# Nanobody mutations against Unionidae L-dopachrome isomerase

The target is L-dopachrome isomerase from Unionidae: MTLTHVTVVLRTNVPPESIQKEFLSKMTTFISNLFGAETGNVVVELHTNIQMMRAGSTSPMINMNVHHNSDKVGTAKVELAGSIAQFLSREISMPFDRTQVLFFDTRKCS

The starting nanobody, numbered sequentially along its chain, is: QVQLAETGGGLVQPGGARTLSCAASESVESMINLGWYRQAPGKPRELVAEIYKRGVTFYGDSLKGRFTISRDNAANTVNLQMNNLAPEDTALYYCNAVTYKGGRFYLYWGQGTQVTVSS

Modelled complex:
Amino acid sequence: MTLTHVTVVLRTNVPPESIQKEFLSKMTTFISNLFGAETGNVVVELHTNIQMMRAGSTSPMINMNVHHNSDKVGTAKVELAGSIAQFLSREISMPFDRTQVLFFDTRKCS
Amino acid sequence: QVQLAETGGGLVQPGGARTLSCAASESVESMINLGWYRQAPGKPRELVAEIYKRGVTFYGDSLKGRFTISRDNAANTVNLQMNNLAPEDTALYYCNAVTYKGGRFYLYWGQGTQVTVSS
Repeated sequence: MTLTHVTVVLRTNVPPESIQKEFLSKMTTFISNLFGAETGNVVVELHTNIQMMRAGSTSPMINMNVHHNSDKVGTAKVELAGSIAQFLSREISMPFDRTQVLFFDTRKCS
Repeated sequence: QVQLAETGGGLVQPGGARTLSCAASESVESMINLGWYRQAPGKPRELVAEIYKRGVTFYGDSLKGRFTISRDNAANTVNLQMNNLAPEDTALYYCNAVTYKGGRFYLYWGQGTQVTVSS
């Protein structure tokens, strides 16, 4: 049985001062629970102060790429993306409608 | 468009228990996420509990073990069982829901129900 691994890469235009210092550990726990992955198999990479524009606006926004080997994603992309957007809205005040989440199955990158 | 109505708040003695209920105007089974949040005066709103469509749950850091979220599809409610309540649990408790319609996510909140734990 293959263990679940998840690497999430977040890119945002907000400054690092807008993000609580516990964010990486909270995101790790959240992703671990969401995918059923051990925390040791979760990587969280956060990039702040990125120059970004969406729909002609530089208002706060975030793009998140989820690299995974999980069977849970194929039928649950919308549910997972919605849960992640709610987490980001709650934890870093990210506007719910300016959050993009993309899923990449690492088993299909050979 | 989705209406959420919280019930079950009120005055509770320390150590007591209480169940909050949130009724929805649309099927709770179809919601992406359902959750309970709380806000005490002068504090930011914080997660109490959240239930994902497939049944996975998340709890606030200090609340796990005392509080339980559940979804009742037949009654069309999401419920929060609170045990061993303490004065620090005094807050306005909000239900929320996330839906996905027409390619967009929508976030809805209830008006809240007050829980007061007094000595």

All structures and outcomes here are computed, not measured by experiment.

## Trial 1: Y100F

Y100F likely leaves binding on par with the starting design, which remains the incumbent, or best design so far. The mutation removes a hydroxyl from a CDR3 ring. Neither version docks convincingly, so there are no contacts to compare.

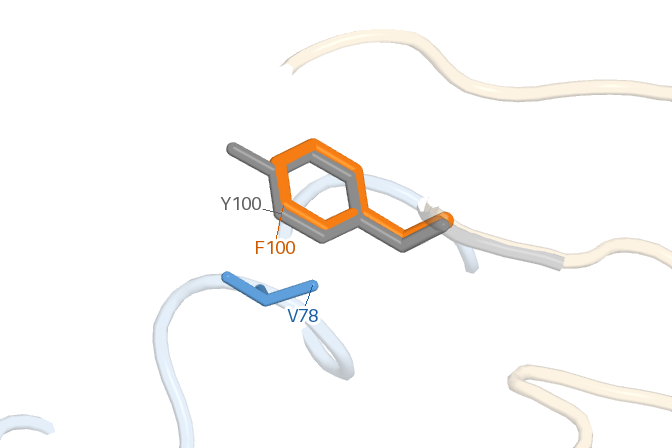
Y100F with target V78, showing the old side chain in gray, the new in orange and the target in blue. Only one of the repeated predictions is pictured each time, with dashes for its possible hydrogen bonds; only those that persist from model to model count as bonds in the text.

## Trial 2: N33D and Y100S

For N33D with Y100S, predicted binding is lower, and the incumbent stays. CDR1 gains a negative charge and CDR3 loses a ring, but with docking still uncertain, the cause is unclear.

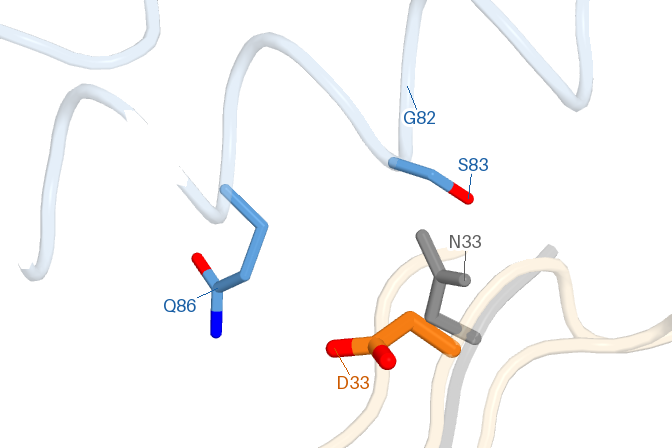
N33D with target G82, S83 and Q86.

## Trial 3: V98L

V98L computes as strongly positive for binding and becomes the incumbent. A credible pose emerges, with this CDR3 leucine against target G82 and F96. Glycine has no side chain and leaves room on the helix surface. Leucine, longer than valine, plausibly fills that room while reaching the phenylalanine ring.

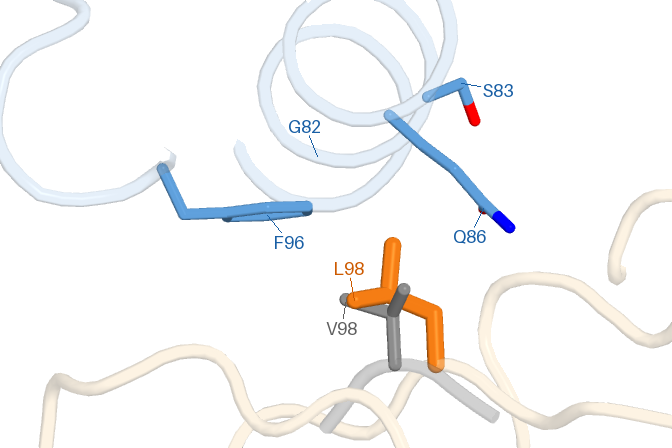
V98L with target G82, S83, Q86 and F96.

## Trial 4: R54F and F58W

Predicted binding improves after R54F and F58W, both in CDR2, and the pair is carried forward. Position 54 trades a salt bridge with target E79 for packing on A76. The tryptophan keeps target T29 and F30 and exchanges target N33 for F87, suggesting that its larger ring suits this aromatic patch.

Binder E50 also gains a hydrogen bond to target Q86, and binder D61 a salt bridge with target K26. Neither mutation can be credited alone.

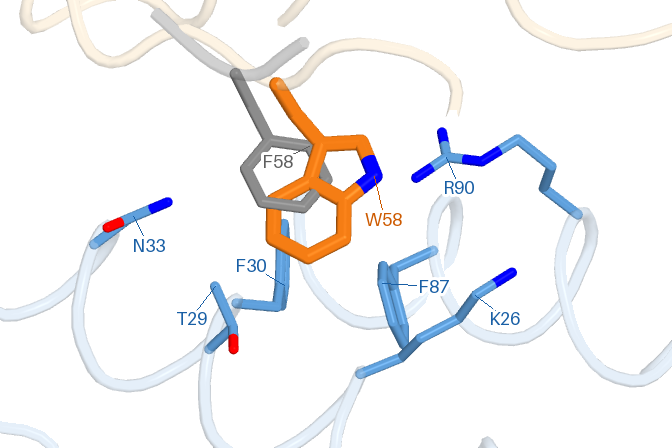
F58W with target K26, T29, F30, N33, F87 and R90.

## Trial 5: E50M and L98I

E50M with L98I likely makes a much looser binder, and the incumbent stands. No reliable pose remains. Methionine cannot reproduce the CDR2 glutamate's salt bridge with target R90 or its hydrogen bond to Q86. Isoleucine branches closer to the backbone than leucine and may fit poorly against target G82 and F96. Either could be responsible.

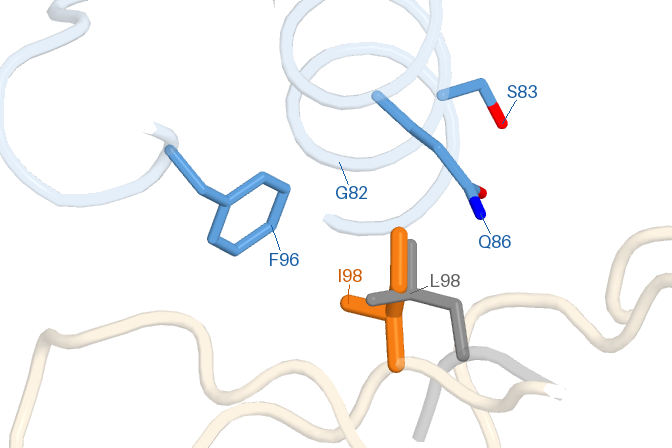
L98I with target G82, S83, Q86 and F96.

## Trial 6: N96H and L98Y

Swapped into the incumbent, N96H and L98Y sharply impair predicted binding and are dropped. Binder position 96, in CDR3, only grazes target Q86 before and after. The tyrosine keeps leucine's contact with Q86 but loses target G82 and F96, while binder N33 loses its hydrogen bond to target S83. The ring may be too bulky for leucine's place.

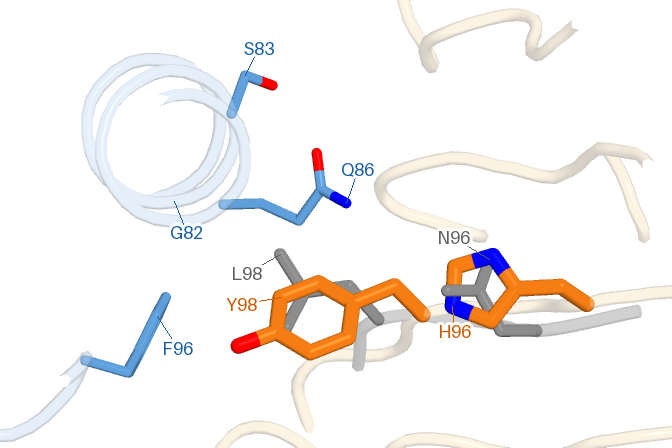
L98Y and N96H with target G82, S83, Q86 and F96.

## Trial 7: N96R, L98Y and F105M

N96R, L98Y and F105M likely give a far poorer binder than the incumbent, which is retained. The model no longer settles on a pose. Binder L98 and F105 both rested on target G82 and F96, with F105 also covering V78, so replacing both probably dismantles CDR3's hydrophobic grip. The arginine's share is unknown.

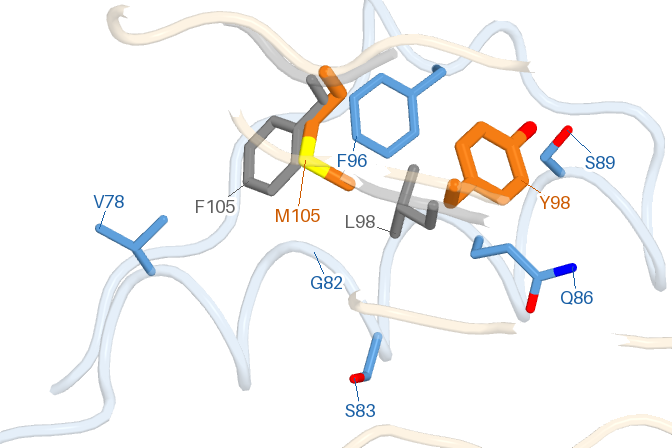
L98Y and F105M with target V78, G82, S83, Q86, S89 and F96.

## Trial 8: I32V, N33L and L98E

For I32V, N33L and L98E, predicted binding is much lower, and none is kept. Docking again becomes uncertain. In CDR1, valine shortens a side chain that lay against target E79, and leucine cannot make asparagine's hydrogen bonds to target S83 and Q86. Glutamate at 98 is a likely liability, since burying a charge beside target F96 would be costly.

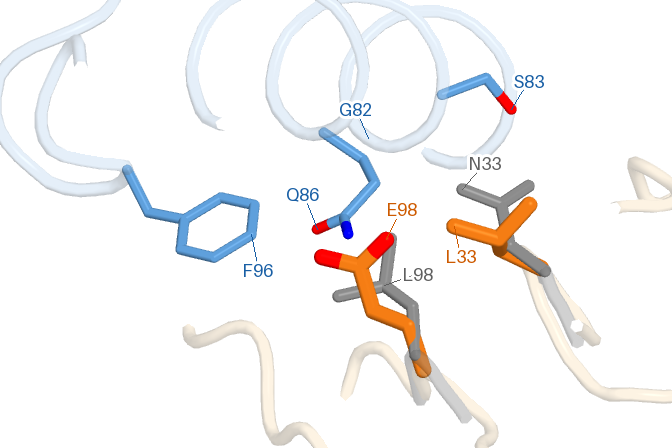
L98E and N33L with target G82, S83, Q86 and F96.

## Trial 9: N33H and F105W

N33H with F105W computes as strongly negative for binding, leaving the incumbent in place. Histidine still touches target Q86 but loses S83 and asparagine's hydrogen bonds. Tryptophan keeps target V78 and G82 and adds A81, yet gives up F96. Both larger side chains may sit awkwardly against the helix.

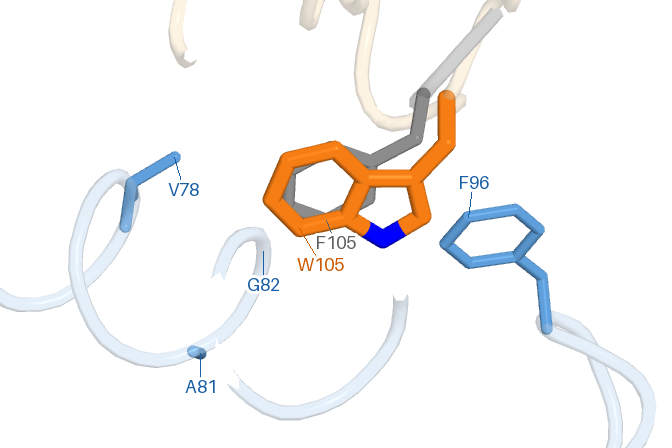
F105W with target V78, A81, G82 and F96.

## Trial 10: I32Y, Y52I and F54W

Predicted binding deteriorates greatly after I32Y, Y52I and F54W, so the incumbent holds. Position 32 adds target V78 to E79, and position 54 stays on A76. Position 52, in CDR2, leaves target F30 and S83 for E79, and binder N33 loses target Q86. Isoleucine may be unable to span the two helices as tyrosine does, though the added bulk at 32 and 54 could also disturb the fit.

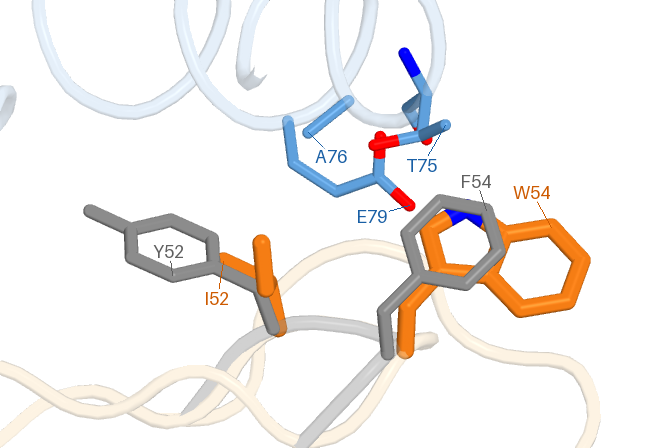
F54W and Y52I with target T75, A76 and E79, the old binder laid onto the new pose.

## Trial 11: K53L, W58Y and L98T

K53L, W58Y and L98T likely loosen binding greatly and are not retained. Leucine at CDR2 position 53 gives up a salt bridge with target E79 but still packs there, adding L80 and a backbone hydrogen bond to S83. Tyrosine at 58 keeps target F87 and shifts from T29 and F30 to R90. Threonine at 98 holds only target F96. The packing lost at 58 and 98 plausibly outweighs the new contacts.

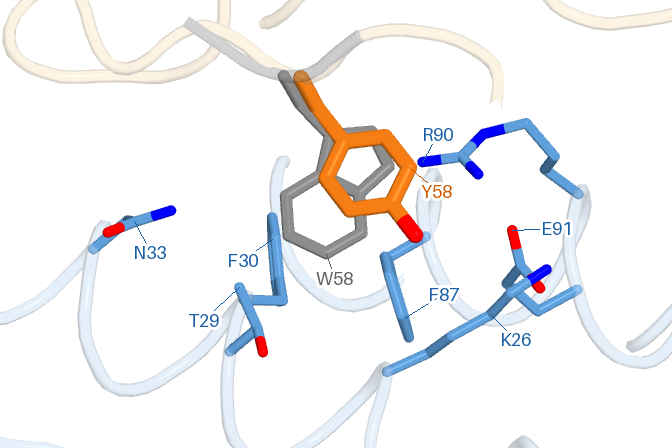
W58Y with target K26, T29, F30, N33, F87, R90 and E91.

## Trial 12: N33S and F105V

Introducing N33S and F105V impairs predicted binding, and the incumbent is unchanged. Serine loses the hydrogen bonds to target S83 and Q86 and only brushes the latter. Valine retains target F96 but not V78 or G82. Both smaller side chains probably leave the helix less well covered.

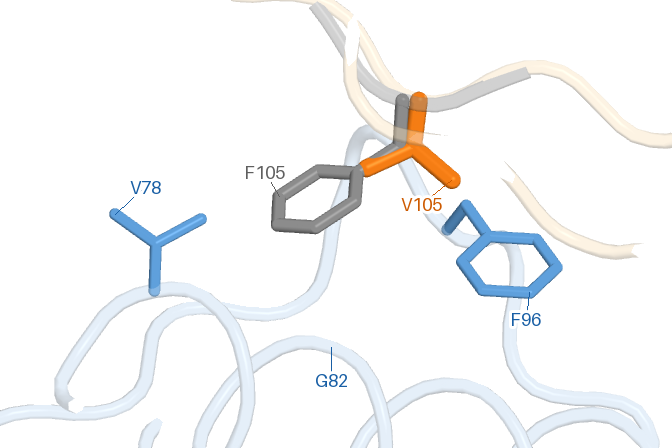
F105V with target V78, G82 and F96.

## Trial 13: E50D and W58M

E50D with W58M is likely a poorer binder, and the pair is set aside. Aspartate preserves the salt bridge with target R90 but loses the hydrogen bond to Q86, perhaps because it is shorter. Methionine keeps target F30 and F87 and trades T29 for R90, but lacks tryptophan's broad, rigid face. Binder N33 also loses target S83.

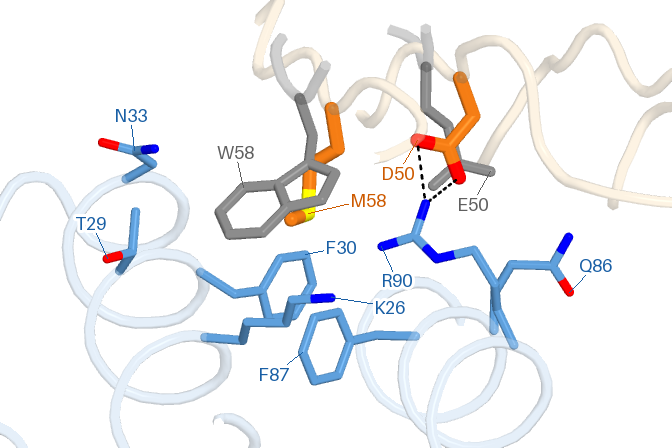
W58M and E50D with target K26, T29, F30, N33, Q86, F87 and R90.

## Trial 14: N33V and Y100R

For N33V with Y100R, predicted binding is higher, making this the incumbent. Valine packs on target Q86 without asparagine's hydrogen bonds, so those bonds appear dispensable. Arginine touches target V78, as tyrosine did. Nearby, binder I32 gains target G82, and binder F105 moves from target V78 to A81. Compact valine may let the loops settle more closely, but its effect is not separated from arginine's.

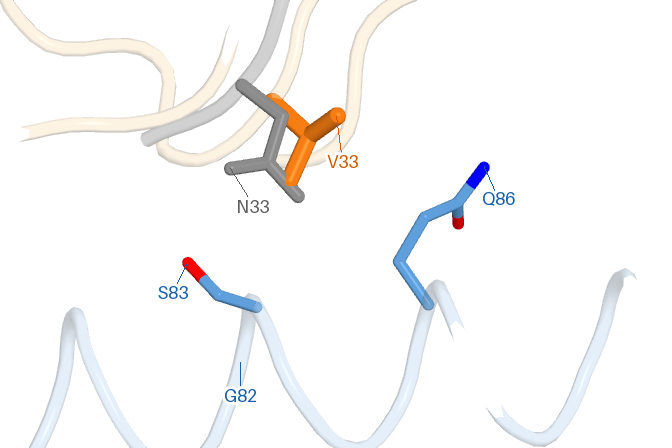
N33V with target G82, S83 and Q86.

## Trial 15: E50Q and L98V

E50Q with L98V computes as strongly negative for binding, and neither is adopted. Glutamine hydrogen-bonds to target R90 but loses the salt bridge and the bond to Q86. Valine leaves target G82 and only skims Q86 and F96. This reverses the mutation from trial 3, which implicates position 98, although the lost charge may also matter.

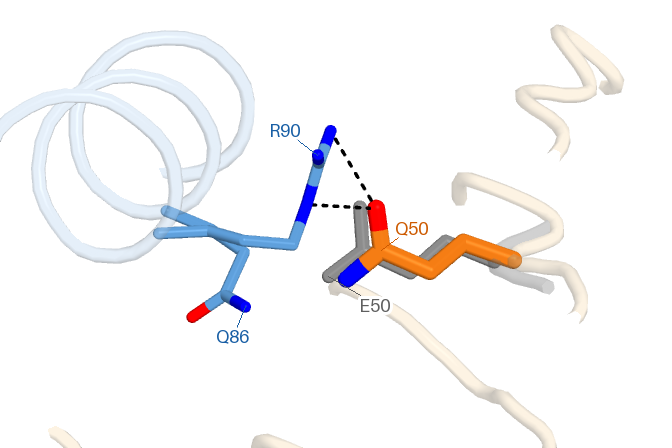
E50Q with target Q86 and R90.

## Trial 16: E29A, K53I and Y106V

Predicted binding improves after E29A, K53I and Y106V, and all are kept. Binder positions 29 in CDR1 and 106 in CDR3 make no stable target contact before or after. Isoleucine at 53 packs on target E79 as lysine did, and this incumbent had no salt bridge there to lose. Binder V33 gains target S83, while binder F54 leaves target A76. These small shifts do not clearly explain the gain.

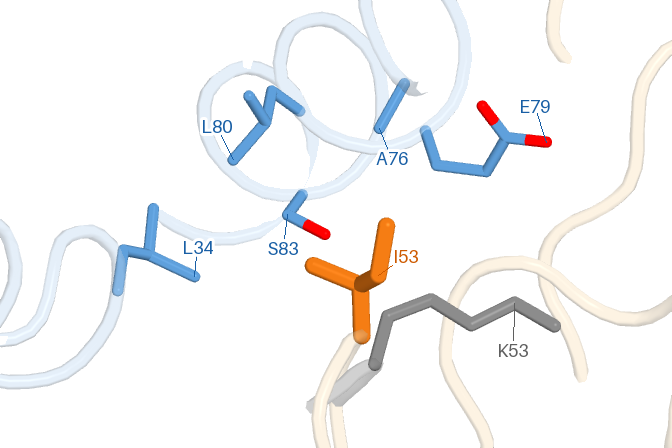
K53I with target L34, A76, E79, L80 and S83.

## The best design and what the target favors

The design from trial 16 is the best overall, with a confidently modelled interface and far better predicted binding than the start. It carries E29A, N33V, K53I, R54F, F58W, V98L, Y100R and Y106V.

Its sequence is: QVQLAETGGGLVQPGGARTLSCAASESVASMIVLGWYRQAPGKPRELVAEIYIFGVTWYGDSLKGRFTISRDNAANTVNLQMNNLAPEDTALYYCNALTRKGGRFVLYWGQGTQVTVSS

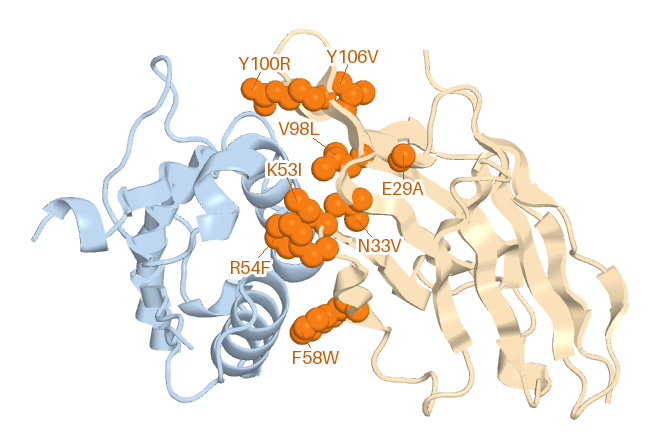
The final complex, with the target pale blue, the binder pale orange and side chains that differ from the start as orange spheres.

The predictions favor a hydrophobic CDR3 cluster, with binder L98 and F105 on target G82 and F96, and binder L107 also on F96. Leucine at 98 has the clearest support, being the only gain from a lone mutation. Preferences elsewhere are inferred from combinations.

In CDR2, they favor glutamate at 50, with the charge to pair with target R90 and the reach to bond to Q86. Binder Y52 touches target F30, S83 and Q86 and hydrogen-bonds to R90, while binder W58 spreads across target K26, T29, F30 and F87. From the framework, Y37 and L47 pack on target R90, and D61 pairs with target K26.

Nonpolar side chains appear to suit the remaining contacts: binder I32 and I53 on target E79, compact V33 on target S83 and Q86, F54 on target K72, and V56 on target N33 and L34. A salt bridge to target E79 seems unnecessary.

The predictions argue against β-branched, aromatic or charged replacements for binder L98, against shortening or neutralizing E50, and against resizing F105 or replacing the rings at 52 and 58.